# Changing a minibinder against a phosphotyrosine phosphatase

How can a small helical protein fit a surface where acidic, basic and aromatic side chains lie close together? That is the problem posed by this target, a phosphotyrosine protein phosphatase I domain-containing protein from Pseudomonadota.

Target sequence: MNKNNRVLFLCTGNYYRSRYAEEVFNHRAGLEGLDWLSFSRAVAESLSPENVGPISRYALEALQAKGIAPAGAARHPVLCTFDDFAGAELVIALKDAEHRPMVERRFAGVAHRVQYWDVDDIEYLDPPTALARIDEQVGLLIGRLQMRAR

Starting binder, 91 residues: FDREARRQVREIMRRVAEIARYEGEERARRARELVGGLSPAAAPIVQKAVRLAAKRRQVGDPELRALYSEEIEAGREVLVRQISKELEAAQ

A model of the two together, with the target as the first chain:
């Protein structure tokens, strides 16, 4: 697998936050002519049996509000593997406090590669706030990648 | 130590789910009893798990319930790591 110009986004269940990050990144990178793509995976030990569909409705609604047609709307969550790390140049986990222990437990040999964002709800669970923070961080990442391409 | 920590956490989370079914002071009392046997580092993790589980019971929207479940699972893994560290330190 060619890992060049690939970003791997990680969250607990690959149902909501990392799916949103993947779709926004790919959309904006495409619009800006940036030769990068992203994909996303779950770092939990197993996938949630309580997921209603393949992707969170909160993620779908936020993407729709931005005019983004999600390429992955039918894709179910996928557990992360070591091959996924090998297939990515950058690996980003979206919530340091929650994802760091999972990554270190499951992926000890490659855990040092992971960059951590802090896309947390301020109190408990606040999807609009979490997704807005992802928008901000994706924008910063794209800016950095554009500068590297020059 | 991971296997033993997961065994302990499985029992704690069973109690969290049971406690979340109560309300008000009764829930608070049962939560204090549960965390009273835990370290200062583990207690707030479990208290948060009780609050999340209780909120999840009040939510009717299946999509939001699924997101609460994801946060509860994340907390469970944090607790496993914390208890594993405590078991190793006691070695």
């Amino acid at each position: 697998m060619n890992k060049n110009n690939r970003v791997l986004f990680l969250c607990t269940g690959n149902y909501y936050r990392s799916r949103y990050a993947e779709e926004v990144f790919n959309h904006r990178a495409g619009l800006e002519g940036l030769d990068w793509l992203s994909f996303s995976r779950a770092v939990a030990e197993s996938l949630s049996p309580e997921n209603v569909g393949p992707i969170s409705r909160y993620a779908l609604e936020a993407l729709q509000a931005k005019g983004i047609a999600p390429a992955g709307a039918a894709r179910h969550p996928v557990l992360c593997t070591f091959d996924d790390f090998a297939g990515a140049e950058l690996v980003i986990a979206l919530k340091d406090a929650e994802h760091r222990p999972m990554v270190e437990r499951r992926f000890a040999g490659v855990a040092h590669r992971v960059q951590y964002w802090d896309v947390d709800d301020i109190e408990y669970l606040d999807p609009p706030t979490a997704l807005a923070r992802i928008d901000e961080q994706v924008g910063l990442l794209i800016g950095r990648l554009q500068m590297r391409a020059r | 130590f991971d296997r033993e920590a997961r065994r302990q956490v499985r029992e704690i989370m069973r109690r969290v789910a049971e406690i979340a079914r109560y309300e008000g002071e009764e829930r608070a009392r049962r939560a204090r009893e549960l965390v009273g046997g835990l370290s200062p580092a583990a207690a707030p993790i479990v208290q948060k798990a009780v609050r999340l589980a209780a909120k999840r019971r009040q939510v009717g929207d299946p999509e939001l319930r699924a997101l609460y479940s994801e946060e509860i699972e994340a907390g469970r893994e944090v607790l496993v790591r914390q208890i594993s560290k405590e078991l190793e330190a006691a070695q």

Every structure here is predicted, and every binding outcome is inferred from those predictions rather than measured. Each trial changes the baseline, the best design so far. Residues belong to the binder unless marked as the target's.

## Trial 1: tryptophan in place of Glu71

Is tryptophan here bad news for binding?

Result: Yes, predicted binding suffers. Glu71, on helix 4, forms salt bridges with target Arg17 and Lys95, despite nearby target Glu98. Tryptophan is bulky and cannot supply that charge, and the variant has no reliable placement.

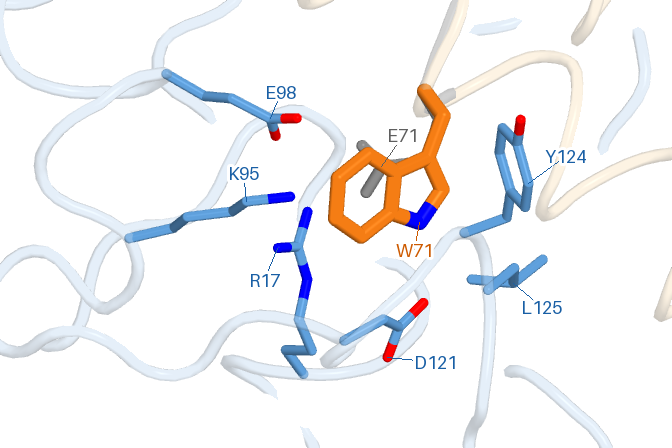
Tryptophan (orange) in place of Glu71 (gray), laid onto the earlier pose, with target residues including Arg17 and Lys95 in blue. Only one of the repeated predictions is pictured each time, with dashes for its possible hydrogen bonds; the discussion ignores those that don't recur across predictions.

## Trial 2: alanine in place of Ser69

How would you describe alanine's impact on binding?

Result: Most likely positive, by prediction, and this becomes the baseline. Ser69 hydrogen-bonds to target Glu50, whereas alanine simply rests against it. Alanine's preference for helices may steady helix 4 enough to outweigh the lost bond.

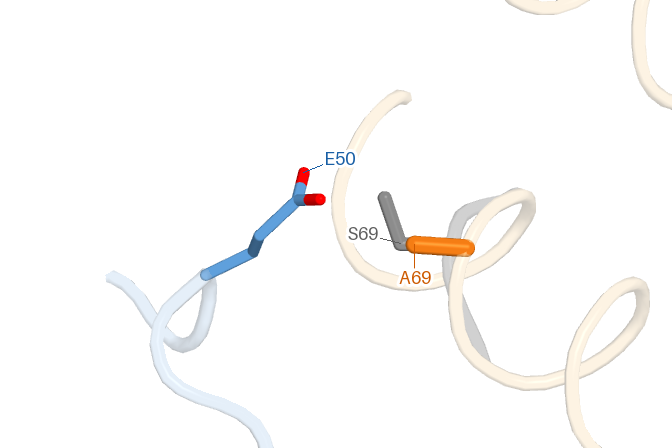
Alanine in place of Ser69, beside target Glu50.

## Trial 3: methionine in place of Glu71

How does this variant compare with the baseline?

Result: It is predicted to underperform badly. Methionine, though flexible, cannot keep the salt bridge to target Arg17, and the binder's placement becomes uncertain. Tryptophan's bulk was probably not the only problem here.

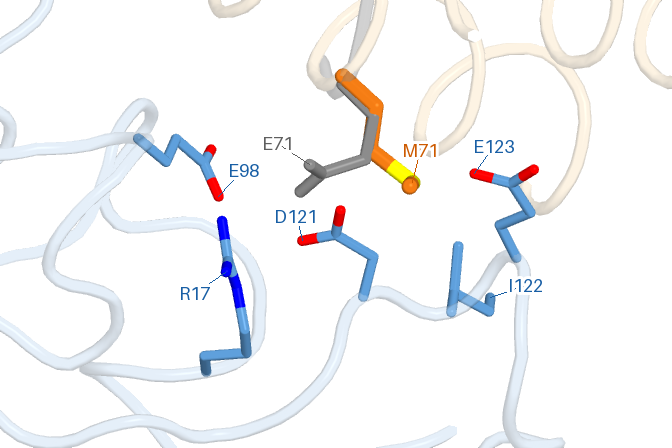
Methionine in place of Glu71, with target Arg17, Glu98 and Asp121.

## Trial 4: glutamine in place of Glu73

Is glutamine predicted to improve on the baseline?

Result: Yes, greatly, and it is carried forward. Glu73, on helix 4, has no lasting target contact, while glutamine hydrogen-bonds to the backbone of target Ser46. Its amide can donate a hydrogen bond and removes a charge near an acidic loop, either of which may help. Elsewhere, Val80 and Arg81 meet target Arg105, and Asp61 loses its salt bridge to target Arg57.

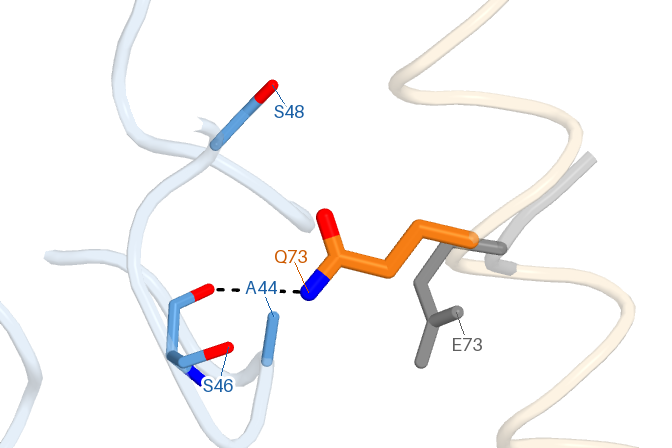
Glutamine in place of Glu73, with target Ala44, Ser46 and Ser48.

## Trial 5: aspartate in place of Glu71

Is a shorter acid bad news for binding?

Result: Yes, predicted binding suffers severely. The binder sits differently, with Asp71 meeting target Tyr58 and Ile122 instead of pairing with target Arg17. This position appears to need glutamate's reach as well as its charge.

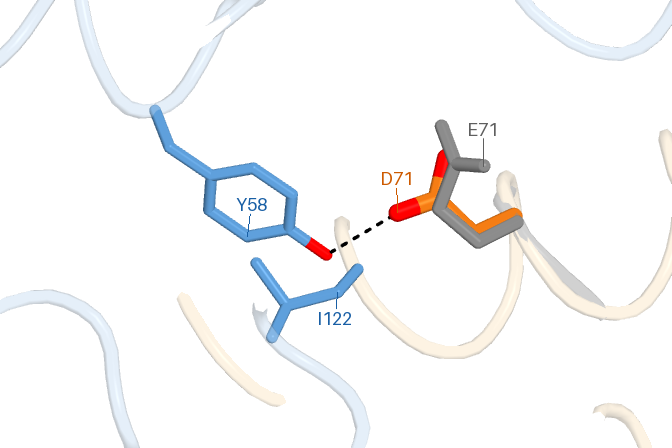
Aspartate in place of Glu71 near target Tyr58 and Ile122, with the old binder laid onto the new pose.

## Trial 6: threonine in place of Glu63, arginine in place of Tyr68

What impact does this pair have?

Result: Strongly negative, the prediction suggests. Glu63, on helix 4, hydrogen-bonds to target Tyr15 and the backbone of target Arg57. Threonine keeps only a contact with target Tyr58. Neither side chain at 68 touches the target consistently. The lost bonds are a plausible cause, but neither change is tested alone.

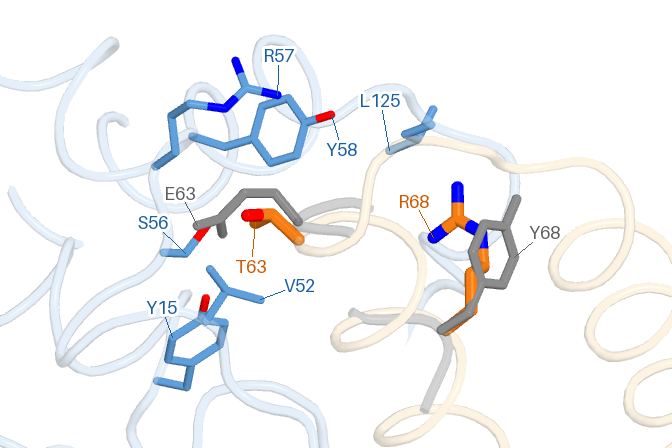
Threonine in place of Glu63 and arginine in place of Tyr68, with target Tyr15, Arg57, Tyr58 and Leu125.

## Trial 7: isoleucine in place of Lys55

How does isoleucine fare against the baseline?

Result: It is predicted to fall far short. Lys55, on helix 3, has no regular target partner. Isoleucine only grazes target Ile122, Tyr124 and Leu125, in an altered pose. These contacts do not explain the drop.

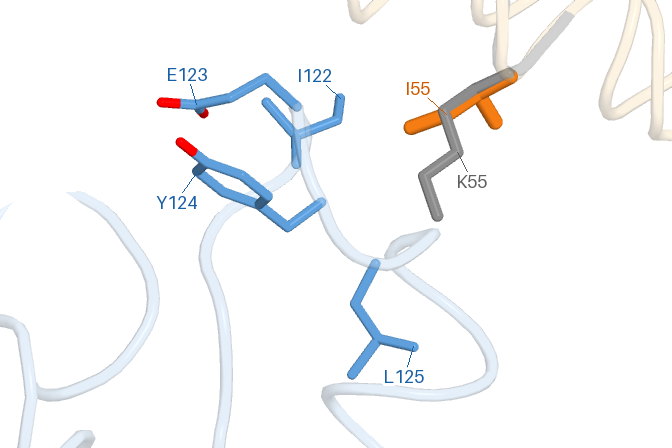
Isoleucine in place of Lys55 near target Ile122 through Leu125, with the old binder laid onto the new pose.

## Trial 8: glutamate in place of Tyr68, aspartate in place of Glu70

Is this pair predicted to be an improvement?

Result: No, a large step backward. Glu70 lies against target Thr12 and Gly13 and pairs with target Arg17. Aspartate, probably too short, loses that salt bridge, and Gln73 loses its hydrogen bond. Position 68 still lacks a stable contact, though its new charge may contribute.

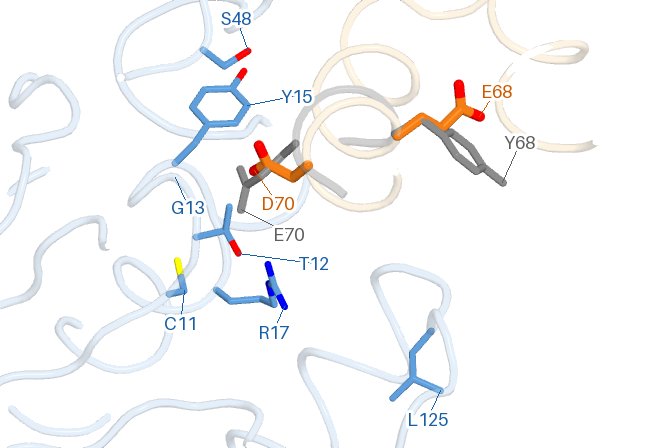
Glutamate in place of Tyr68 and aspartate in place of Glu70, with target Thr12, Gly13, Arg17 and Leu125.

## Trial 9: methionine in place of Ala74

Is a longer side chain here bad news?

Result: Yes, predicted binding falls sharply. Ala74 sits against target Thr12 and Glu98, while the methionine variant finds no convincing fit. There is probably too little room.

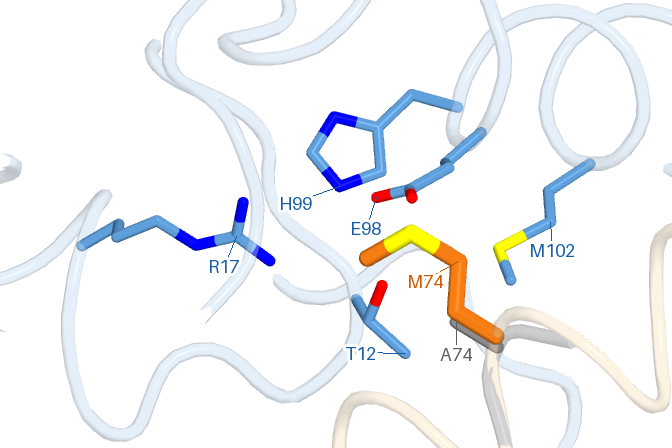
Methionine in place of Ala74, with target Thr12, Glu98 and Met102.

## Trial 10: tyrosine in place of Asp61

How would you describe tyrosine's impact?

Result: Very negative, as modelled. Asp61, in the loop before helix 4, hydrogen-bonds to target Tyr58. With tyrosine, the binder cannot be placed reliably. A small acid may better suit this spot near target Arg57.

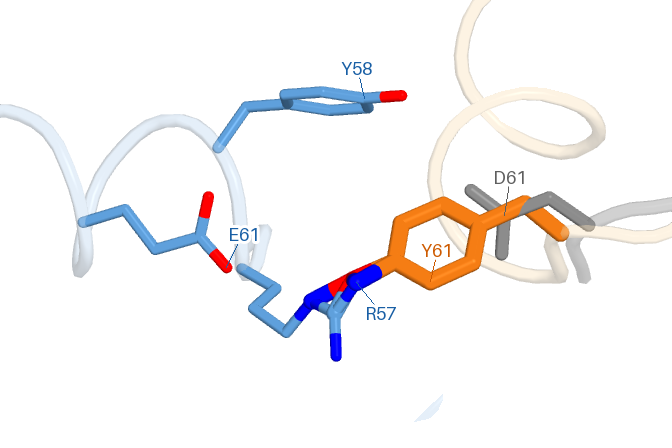
Tyrosine in place of Asp61, with target Arg57, Tyr58 and Glu61.

## Trial 11: aspartate in place of Glu63

How does this acid compare with the baseline's?

Result: It is predicted to roughly match it, so Glu63 stays. Aspartate keeps the hydrogen bonds to target Tyr15 and the target's Arg57 backbone, adds one to target Ser56, and loses contact with target Tyr58. Keeping those bonds may matter more here than length.

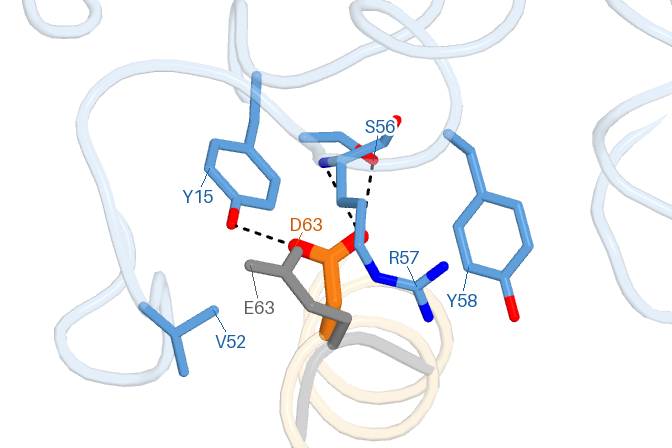
Aspartate in place of Glu63, with target Tyr15, Ser56 and Arg57.

## Trial 12: methionine in place of Ala69, lysine in place of Arg81

Are these changes predicted to improve the design?

Result: No, they are a step backward. Methionine touches target Glu50, as alanine does. Lysine keeps the salt bridge to target Glu104 and contact with target Pro101, but loses target Arg105. Leu52 gains contact with target Glu123. Either extra bulk at 69 or reduced packing at 81 could be responsible.

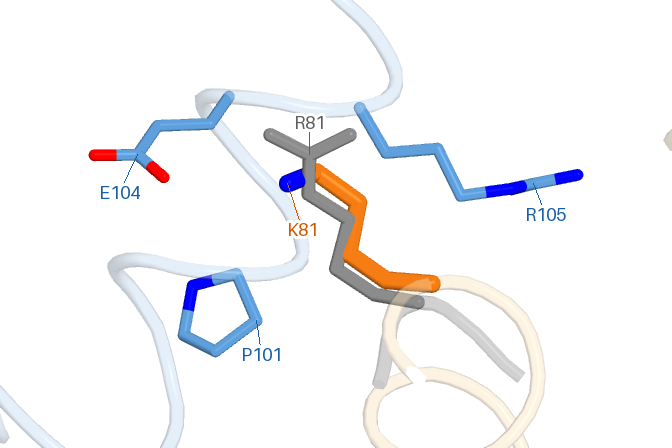
Lysine in place of Arg81, with target Pro101, Glu104 and Arg105.

## Trial 13: isoleucine in place of Leu64, arginine in place of Ala66

Is this pair bad news for binding?

Result: Yes, predicted binding suffers greatly. Leu64 rests on target Tyr58, and Ala66 on target Glu50. In the variant's shifted pose, isoleucine meets target Pro128 and arginine finds no lasting partner. Branching or bulk may disturb the fit, but the effects cannot be separated.

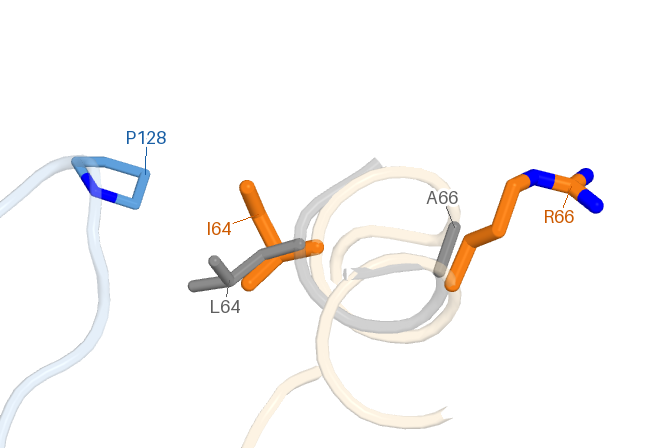
Isoleucine in place of Leu64 and arginine in place of Ala66, with target Pro128 and the old binder laid onto the new pose.

## Trial 14: isoleucine in place of Val78, tyrosine in place of Arg81

What impact do these changes have?

Result: Positive, the prediction suggests, and both enter the baseline. Isoleucine keeps valine's contacts with target Glu98 and Pro101 and reaches target Met102, which Ala74 now also touches. Tyrosine gives up the salt bridge to target Glu104 but lies against target Pro101, Glu104 and Arg105. Fuller nonpolar packing may explain the gain, though neither change can be credited alone.

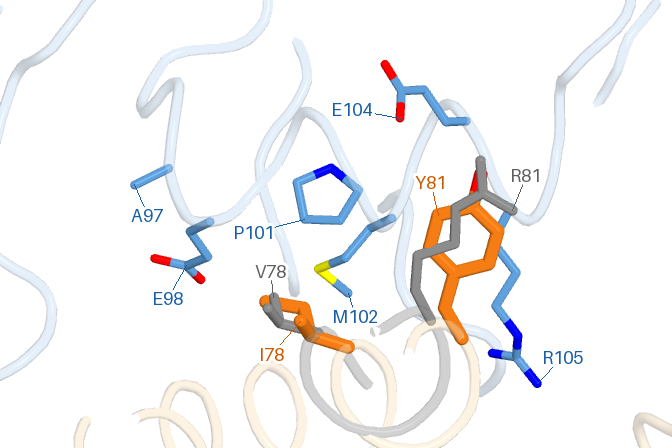
Isoleucine in place of Val78 and tyrosine in place of Arg81, with target Pro101, Met102, Glu104 and Arg105.

## Trial 15: methionine in place of Ile78

How does methionine measure up to the baseline?

Result: It is predicted to underperform. Methionine touches only target Pro101, losing target Glu98 and Met102. Ala74 also loses target Met102, and Leu67 loses target Pro127. A compact, branched side chain seems to fill this space better.

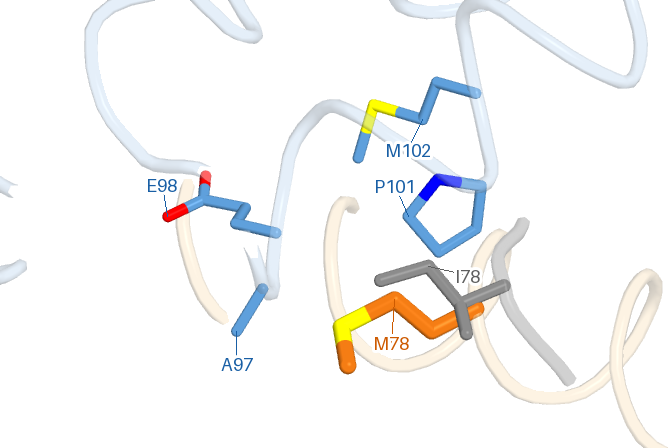
Methionine in place of Ile78, with target Glu98, Pro101 and Met102.

## Trial 16: isoleucine in place of Lys55

On the current baseline, is this change predicted to be an improvement?

Result: No, it is roughly equal, and Lys55 stays. Lysine now rests against target Tyr124. Isoleucine brushes target Glu123 and Tyr124, while Arg51 loses its salt bridge to target Glu123. The contrast with trial 7 suggests that the changes at 78 and 81 make the design more tolerant.

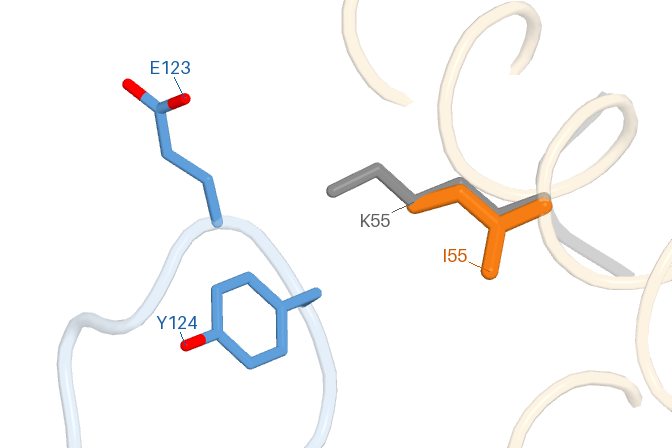
Isoleucine in place of Lys55, with target Glu123 and Tyr124.

## The final design

The best design comes from trial 14. It carries Ala69, Gln73, Ile78 and Tyr81, ranks far above the start, and has a confidently predicted interface.

Final sequence: FDREARRQVREIMRRVAEIARYEGEERARRARELVGGLSPAAAPIVQKAVRLAAKRRQVGDPELRALYAEEIQAGREILVYQISKELEAAQ

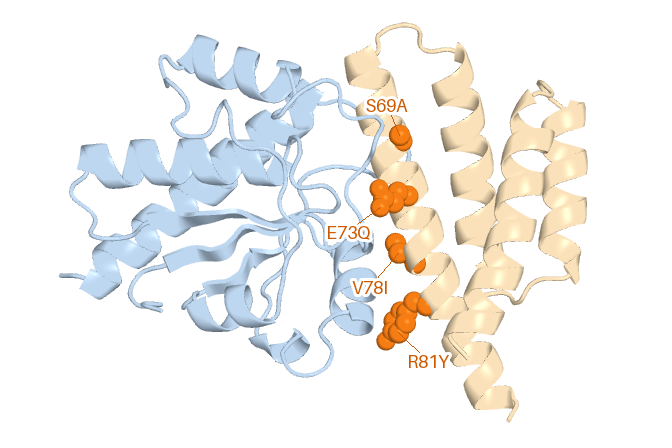
The final complex, with the target pale blue, the binder pale orange and side chains that differ from the start as orange spheres.

## What this target wants

The predictions favor an interface carried by helix 4, with Glu70 and Glu71 both reaching target Arg17. Around target Tyr15 and Tyr58, they favor Asp61, either acid at 63, and packing from Leu64 and Leu67. They also favor small alanines at 69 and 74, a neutral amide at 73 for the target's Ser46 backbone, and branched Ile78 together with aromatic Tyr81 against the target helix around Pro101.

The predictions argue against shortening or neutralizing Glu71, adding bulk at 61 or 74, and placing methionine at 78. Shortening Glu70 also looks risky, though it is tested only in a pair. At 55, isoleucine offers no predicted gain, and its cost depends on the rest of the design.